# Substitutions in a minibinder against a DUF982 protein

The target was a DUF982 domain-containing protein from Phyllobacteriaceae.

Target sequence: MFLEAVVRTKRFRKPVIIQPGRIDRDRVVASVSDAAEVLLKDWPRPEGKSRRAAIEACLAVIRGEKPPRIARQAFIAAAKEARILLGEEI

Starting binder sequence: SRRRLEAKLRAFRQAVLTASLTYETFASRAGDRPSGRMRRLLDELFRLIRRGERLLERDVSERVVATMERIAERFEEIYRELKRAAA

Here is the predicted structure of the unmutated complex.
Amino acid sequence: MFLEAVVRTKRFRKPVIIQPGRIDRDRVVASVSDAAEVLLKDWPRPEGKSRRAAIEACLAVIRGEKPPRIARQAFIAAAKEARILLGEEI
Amino acid sequence: SRRRLEAKLRAFRQAVLTASLTYETFASRAGDRPSGRMRRLLDELFRLIRRGERLLERDVSERVVATMERIAERFEEIYRELKRAAA
């Protein structure tokens, strides 16, 4: 099932800019896939309500239940809570 | 054929992200801690996908196919784990 599924990249209208660590370079988050990867693999603080909400939003967008802007909004909220948000409009 | 391999790797990447997001959501709502084994399987799967992407970027198609076979095997293991957890 998962291996045969057609999955399309869901892009954000405008990228979100974050800096996950103190010495990390800025990271451009331009799609739901980018956001999911950051939330799962590169998140500086492992637990938080906003992180989990963003994970759920990303999943809903991937499933086609919500538009990409919902995941973008939730990701921004999570990045603010984690204090890694640099910009949400380039 | 390169485009076909790229499309398969893209599909695998989305599938592992979907599985990882689902697992995180399920564990959180159930109050369970993520299984160490499941977490390690998903992490390994993500690394294999990135390896396949790097190999394809360098046009090492034979090794990409071998990597994809490993990816498929890991997905079967994860699928069985998820079915057991749902029972």
């Amino acid at each position: 099932m998962f291996l045969e599924a057609v999955v399309r990249t869901k892009r954000f209208r405008k990228p979100v800019i974050i800096q996950p660590g103190r010495i990390d370079r800025d990271r451009v988050v331009a799609s739901v896939s980018d956001a999911a990867e950051v939330l799962l693999k590169d998140w500086p603080r492992p637990e938080g309500k906003s992180r989990r909400a963003a994970i759920e939003a990303c999943l809903a967008v991937i499933r086609g239940e919500k538009p990409p802007r919902i995941a973008r909004q939730a990701f921004i909220a999570a990045a603010k809570e984690a204090r890694i948000l640099l910009g949400e409009e380039i | 054929s390169r485009r076909r391999l790229e499309a398969k790797l893209r599909a695998f990447r989305q599938a592992v992200l979907t599985a990882s997001l689902t697992y995180e959501t399920f564990a959180s709502r159930a109050g369970d801690r993520p299984s160490g084994r499941m977490r390690r399987l998903l992490d390994e799967l993500f690394r294999l996908i990135r390896r396949g992407e790097r190999l394809l970027e360098r046009d090492v198609s034979e090794r990409v196919v071998a990597t994809m076979e490993r990816i498929a095997e890991r997905f079967e293991e994860i699928y069985r784990e998820l079915k057991r957890a749902a029972a």

Every structure and every verdict on binding here came from prediction, not measurement.

Trial 1. With the starting binder as the template, Phe12Ser and Leu21Glu gave a large predicted loss. Leu21, on the binder's first helix, had nestled among the target's Ala36, Leu40, Ile55, Cys58 and Leu59, while Phe12 had no steady partner. The variant could not be placed reliably, probably because a charge suited that hydrophobic patch poorly.

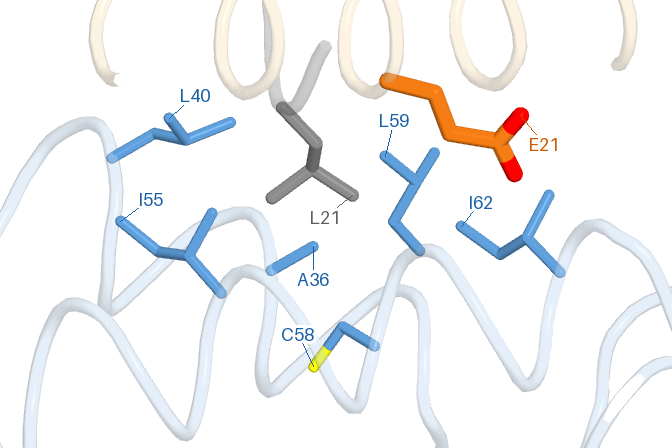
Leu21Glu overlaid on the template's pose, with the old side chain gray, the new one orange, and target residues including Leu40, Ile55 and Leu59 blue. The close-ups each come from a single predicted structure, whose polar contacts are dashed; the text goes by what most predictions agree on, which may be fewer bonds.

Trial 2. Gln14Phe and Ser28Tyr, both on the first helix, brought a predicted loss. Gln14 had hydrogen-bonded to the target's Ser33 and leaned on its Val7, and Ser28 had hydrogen-bonded to its Arg52. Bulky rings may have disrupted these polar pairings, though the new pose was uncertain.

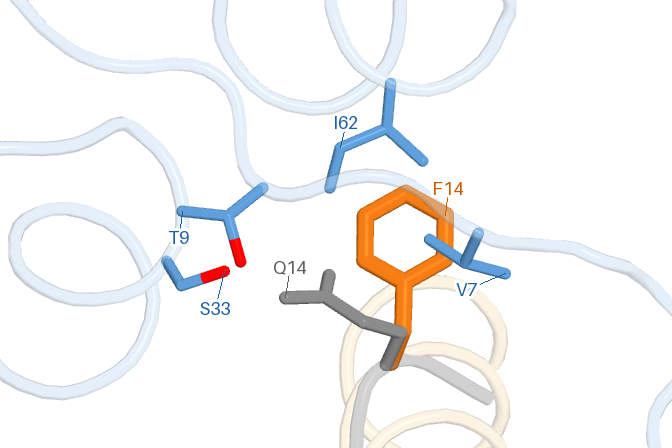
Gln14Phe overlaid on the template's pose, near target Val7 and Ser33.

Trial 3. Gln14Asp, Thr25Val and Arg80Glu produced a predicted loss. Thr25 had only grazed the target's Ile55, Glu56 and Leu59, and Arg80 had no lasting contact. No dependable pose emerged, but aspartate may have been too short to reproduce glutamine's bond to target Ser33.

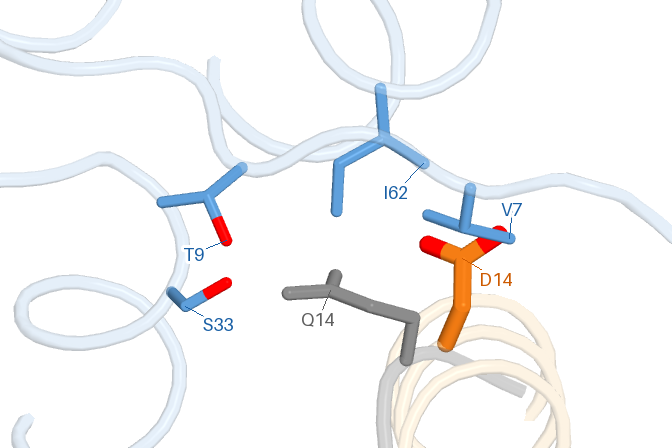
Gln14Asp overlaid on the template's pose, near target Val7 and Ser33.

Trial 4. Gln14Gly with Glu24Pro caused a large predicted loss. Glu24 had lain against the target's Leu40 and Ile55 and formed a salt bridge with its Arg51. Both substitutions removed contacting side chains, and both tend to destabilize helices, which could explain why the binder found no clear position.

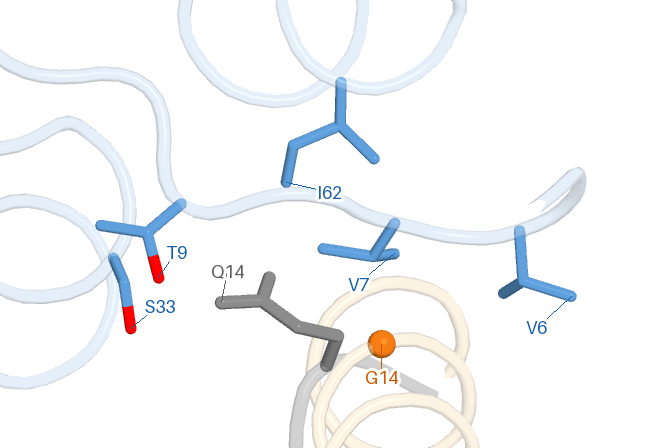
Gln14Gly with target Val7, Ser33 and Ile62.

Trial 5. Pairing Ala15Tyr with Phe75Lys led to a predicted loss. Ala15 had brushed the target's Phe2, and Phe75, on the third helix, had rested on its Leu3. Tyrosine may have crowded one spot, or lysine spoiled the greasy contact at the other; the pose was too uncertain to tell.

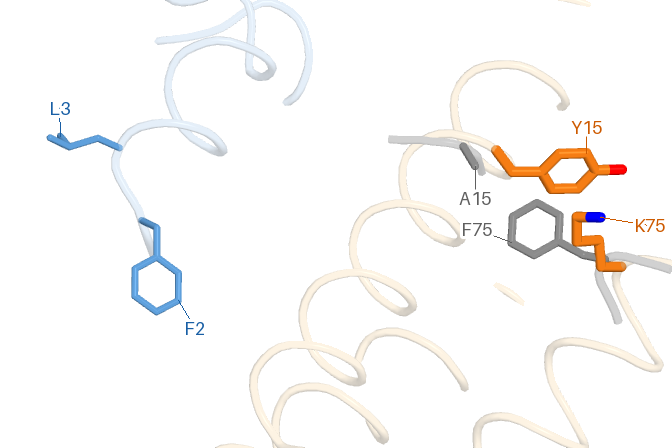
Ala15Tyr and Phe75Lys with target Phe2 and Leu3.

Trial 6. For Ser20Leu, Leu21Arg and Glu76Arg, the result was a predicted loss. Ser20 had sat against the target's Leu40, whereas Glu76 lacked a steady partner. The variant had no reliable placement. Arginine's charge in the hydrophobic patch was a likely cause, perhaps alongside added bulk at binder position 20.

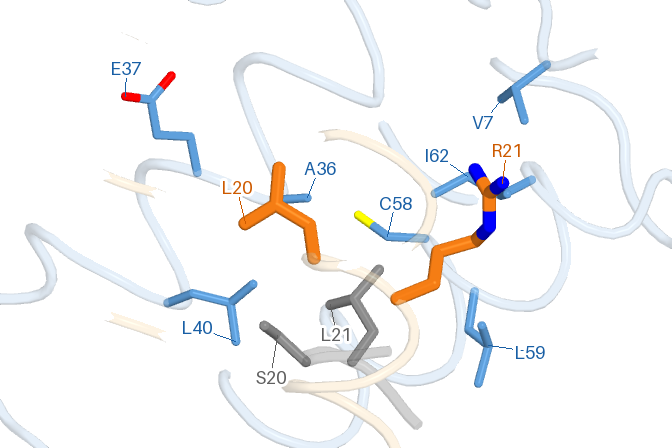
Leu21Arg and Ser20Leu overlaid on the template's pose, near target Ala36, Leu40 and Leu59.

Trial 7. Ala11Ile, Leu21Arg and Phe75Pro gave a large predicted loss. Ala11 had made no regular contact, and the new contacts could not be resolved. Beyond again putting a charge in place of Leu21, this variant removed the ring that met target Leu3, and its proline may have distorted the third helix.

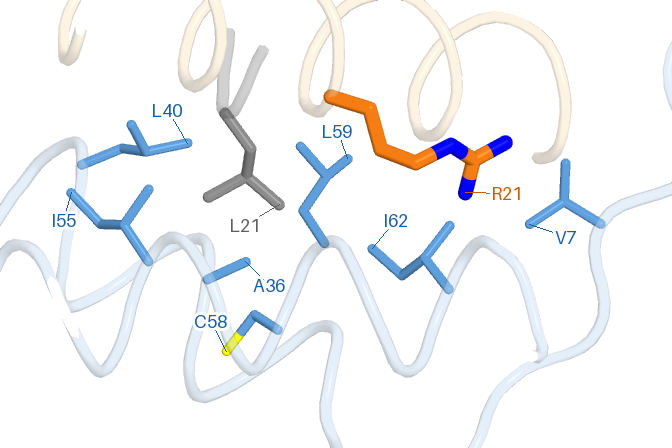
Leu21Arg overlaid on the template's pose, near target Leu40, Ile55 and Cys58.

Trial 8. Arg10Glu and Arg50Glu left predicted binding about unchanged. Binder position 10 skimmed the target's Thr9 before and after. On the second helix, position 50 traded a salt bridge with target Glu37 for one with target Lys41, while binder Asp43 lost its bridge to that lysine and binder Phe46 left that glutamate. These changes may have cancelled out, and the template was retained.

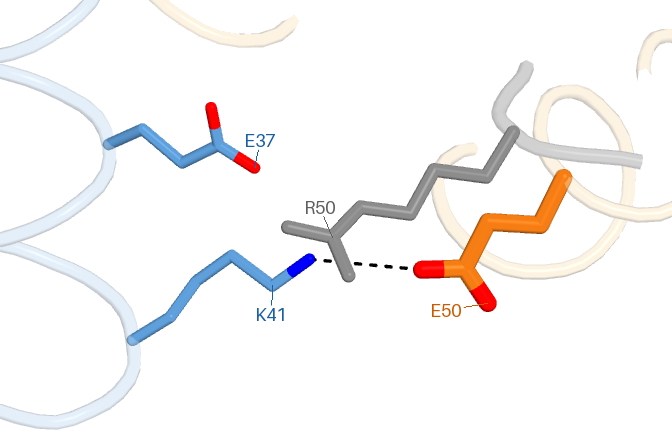
Arg50Glu with target Glu37 and Lys41.

Trial 9. Leu17Ala, Thr22Ser and Glu24Pro ended in a large predicted loss. Leu17 had pressed against the target's Ser33 and Glu37, while Thr22 had just reached its Leu59 and Arg63. The variant lacked a convincing pose, plausibly because alanine covered less surface and proline again interrupted the main binding helix.

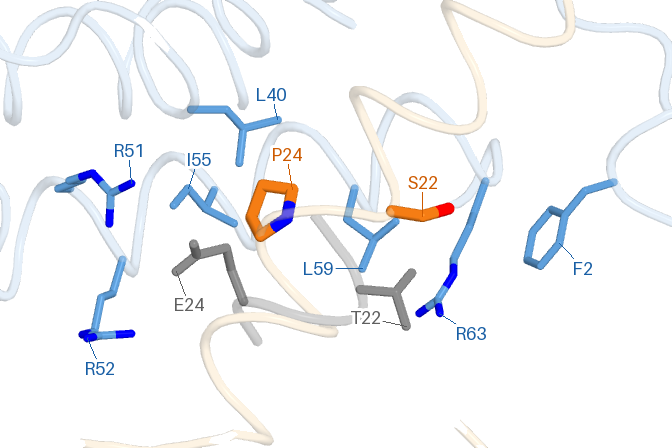
Glu24Pro and Thr22Ser overlaid on the template's pose, near target Arg51, Ile55 and Leu59.

Trial 10. Leu17Val, Phe46Met and Ala72Glu registered a predicted loss. Leu17 and Phe46 had both touched the target's Glu37, with Phe46 also meeting its Lys41; Ala72 had no steady contact. Valine and methionine kept those sites hydrophobic, so shape may have mattered, although no trustworthy pose was available to show it.

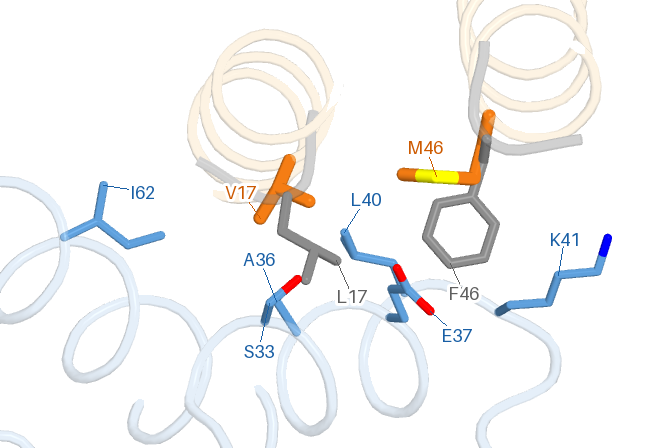
Leu17Val and Phe46Met with target Ser33, Glu37 and Lys41.

Trial 11. With Ala11Tyr and Leu21Lys came a predicted loss. Of the two original residues, only Leu21 had engaged the target steadily, and the variant's placement was unclear. Lysine's long carbon chain apparently could not make up for bringing a charged tip to the hydrophobic patch.

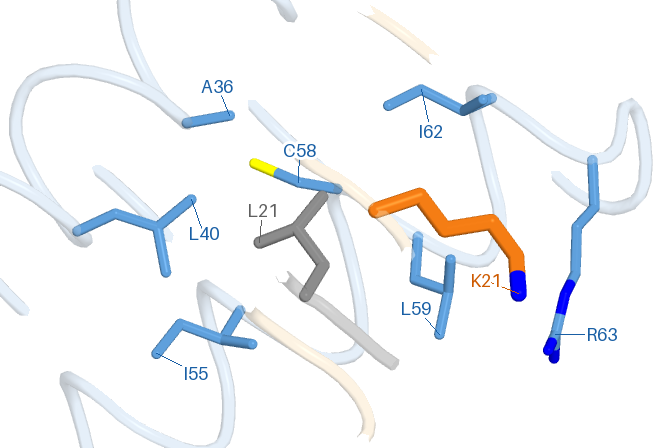
Leu21Lys overlaid on the template's pose, near target Leu40, Ile55 and Leu59.

Trial 12. Leu21Tyr and Ala72Glu yielded a large predicted loss. Ala72 had no stable contact to lose, so suspicion fell on the replacement of Leu21, though the pose was doubtful. Tyrosine is uncharged, suggesting that the target's patch also resisted a large ring with a polar hydroxyl.

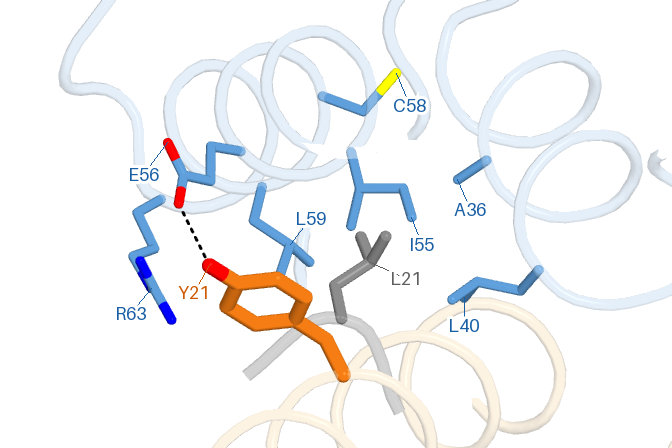
Leu21Tyr with target Ala36, Leu40, Ile55 and Leu59.

Trial 13. Ala11Leu and Arg29Val made little difference to predicted binding. Leu11 gained a contact with the target's Glu4, while Val29, farther along the first helix, gave up arginine's salt bridge with target Glu56. One may have offset the other, and neither was kept.

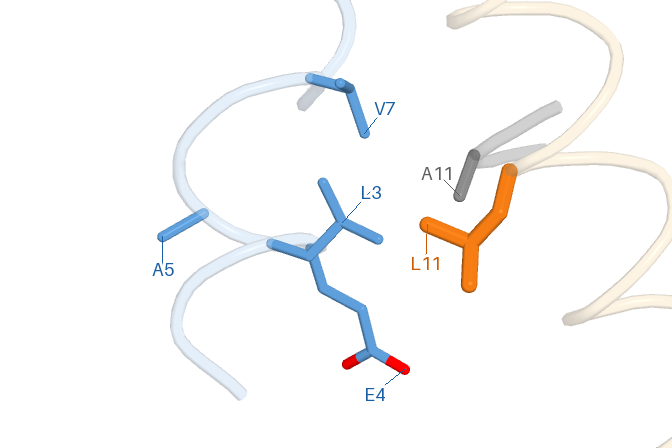
Ala11Leu with target Leu3, Glu4, Ala5 and Val7.

Trial 14. Ser20Gly, Arg58Ile and Glu73Ala delivered a predicted gain, and this variant became the template. Gly20 only grazed target Leu40, where serine had packed; binder positions 58, in a loop, and 73, on the third helix, remained without steady contacts. Binder Arg13 gained contact with target Ser33 and a salt bridge to target Asp34. Binder Gln14 met target Ile62 but lost its hydrogen bond, and binder Asp43 lost its bridge. Glycine may have let the helix settle differently, but its effect was not isolated.

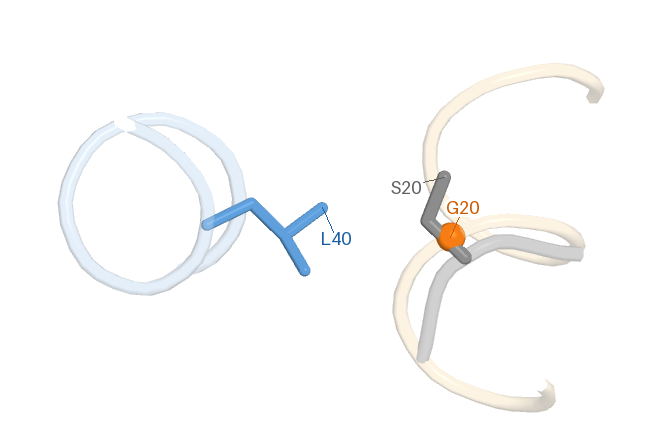
Ser20Gly with target Leu40.

Trial 15. On the new template, Leu17Lys and Thr18Asn caused a large predicted loss. Leu17 had covered the target's Ser33, Ala36 and Glu37, and Thr18 had lightly touched its Leu59 and Ile62. Despite the nearby glutamate, the lysine variant found no dependable pose, hinting that this stretch needed nonpolar packing more than another charge.

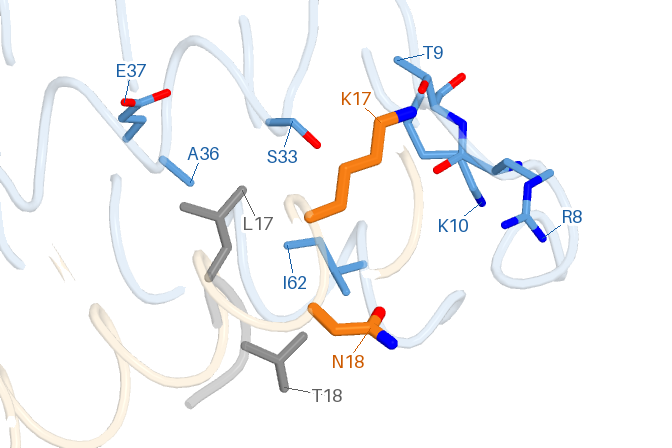
Leu17Lys and Thr18Asn overlaid on the template's pose, near target Ser33, Ala36, Glu37 and Ile62.

Trial 16. Arg10Glu with Glu53Asp produced a large predicted gain, and both entered the template. Binder position 10 lost its faint touch on target Thr9, and position 53, on the second helix, had no steady contact either way. The pose shifted, however: binder Gln14 regained its hydrogen bond to target Ser33, binder Thr18 and Thr25 settled against target Ile62 and Glu56 respectively, and binder Arg13 left target Ser33, Asp34 and Glu37. The contacts did not reveal what drove the shift, and Arg10Glu had earlier been part of a neutral pair, so neither substitution could take sole credit.

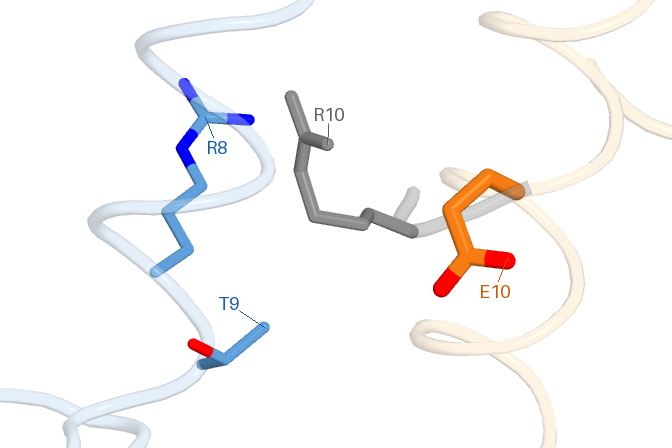
Arg10Glu with target Arg8 and Thr9.

Trial 17. Arg2Met and Asp43Asn gave a predicted gain and were carried forward. Neither position, on the first and second helices respectively, held a steady target contact before or after, so the contacts left this result unexplained.

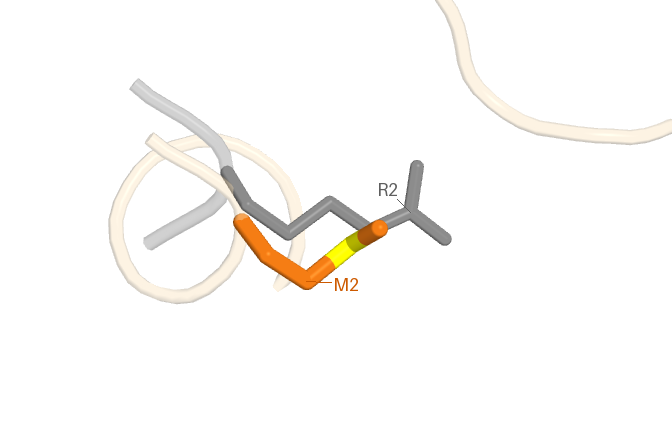
Arg2Met, with no target residue close enough to be drawn.

The best design came from trial 17 and showed a large predicted gain over the start, with a confidently modelled interface. It carried Arg2Met, Arg10Glu, Ser20Gly, Asp43Asn, Glu53Asp, Arg58Ile and Glu73Ala.

Final binder sequence: SMRRLEAKLEAFRQAVLTAGLTYETFASRAGDRPSGRMRRLLNELFRLIRRGDRLLEIDVSERVVATMERIAARFEEIYRELKRAAA

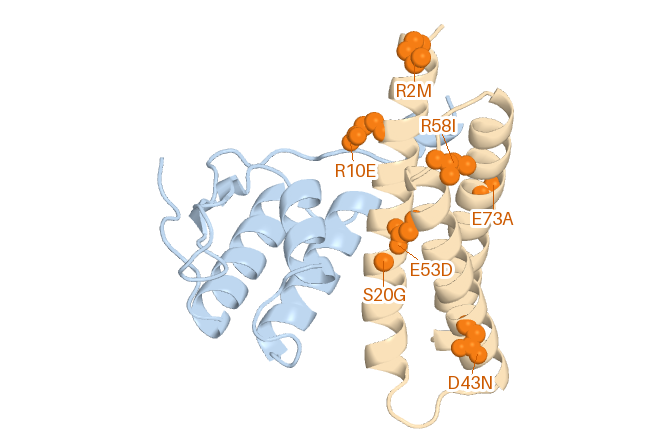
The final complex, with the target pale blue, the binder pale orange and side chains that differ from the start as orange spheres.

Overall, the predictions favored an unbroken first helix presenting Leu21 to the target's hydrophobic patch of Ala36, Leu40, Ile55, Cys58 and Leu59. Around it, they favored leucine at binder position 17 against target Glu37, glutamine at 14 to hydrogen-bond with target Ser33, and glutamate at 24 lying along target Leu40 and Ile55, although only proline was tried in its place.

In the final model, small polar side chains extended this face, with binder Thr25 on target Glu56 and Leu59, and binder Ser28 hydrogen-bonded to target Arg52. Salt bridges joined binder Arg29 to target Glu56 and binder Glu76 to target Arg63. Binder Tyr79 also rested on that arginine, and binder Ala11 met target Leu3.

The predictions disfavored variants with a charge or tyrosine at binder position 21, a smaller or charged residue at 17, phenylalanine, aspartate or glycine at 14, or proline within a helix. Because substitutions always came in groups, these preferences remain inferences. Every predicted gain kept the central contact residues and changed positions beside or away from them.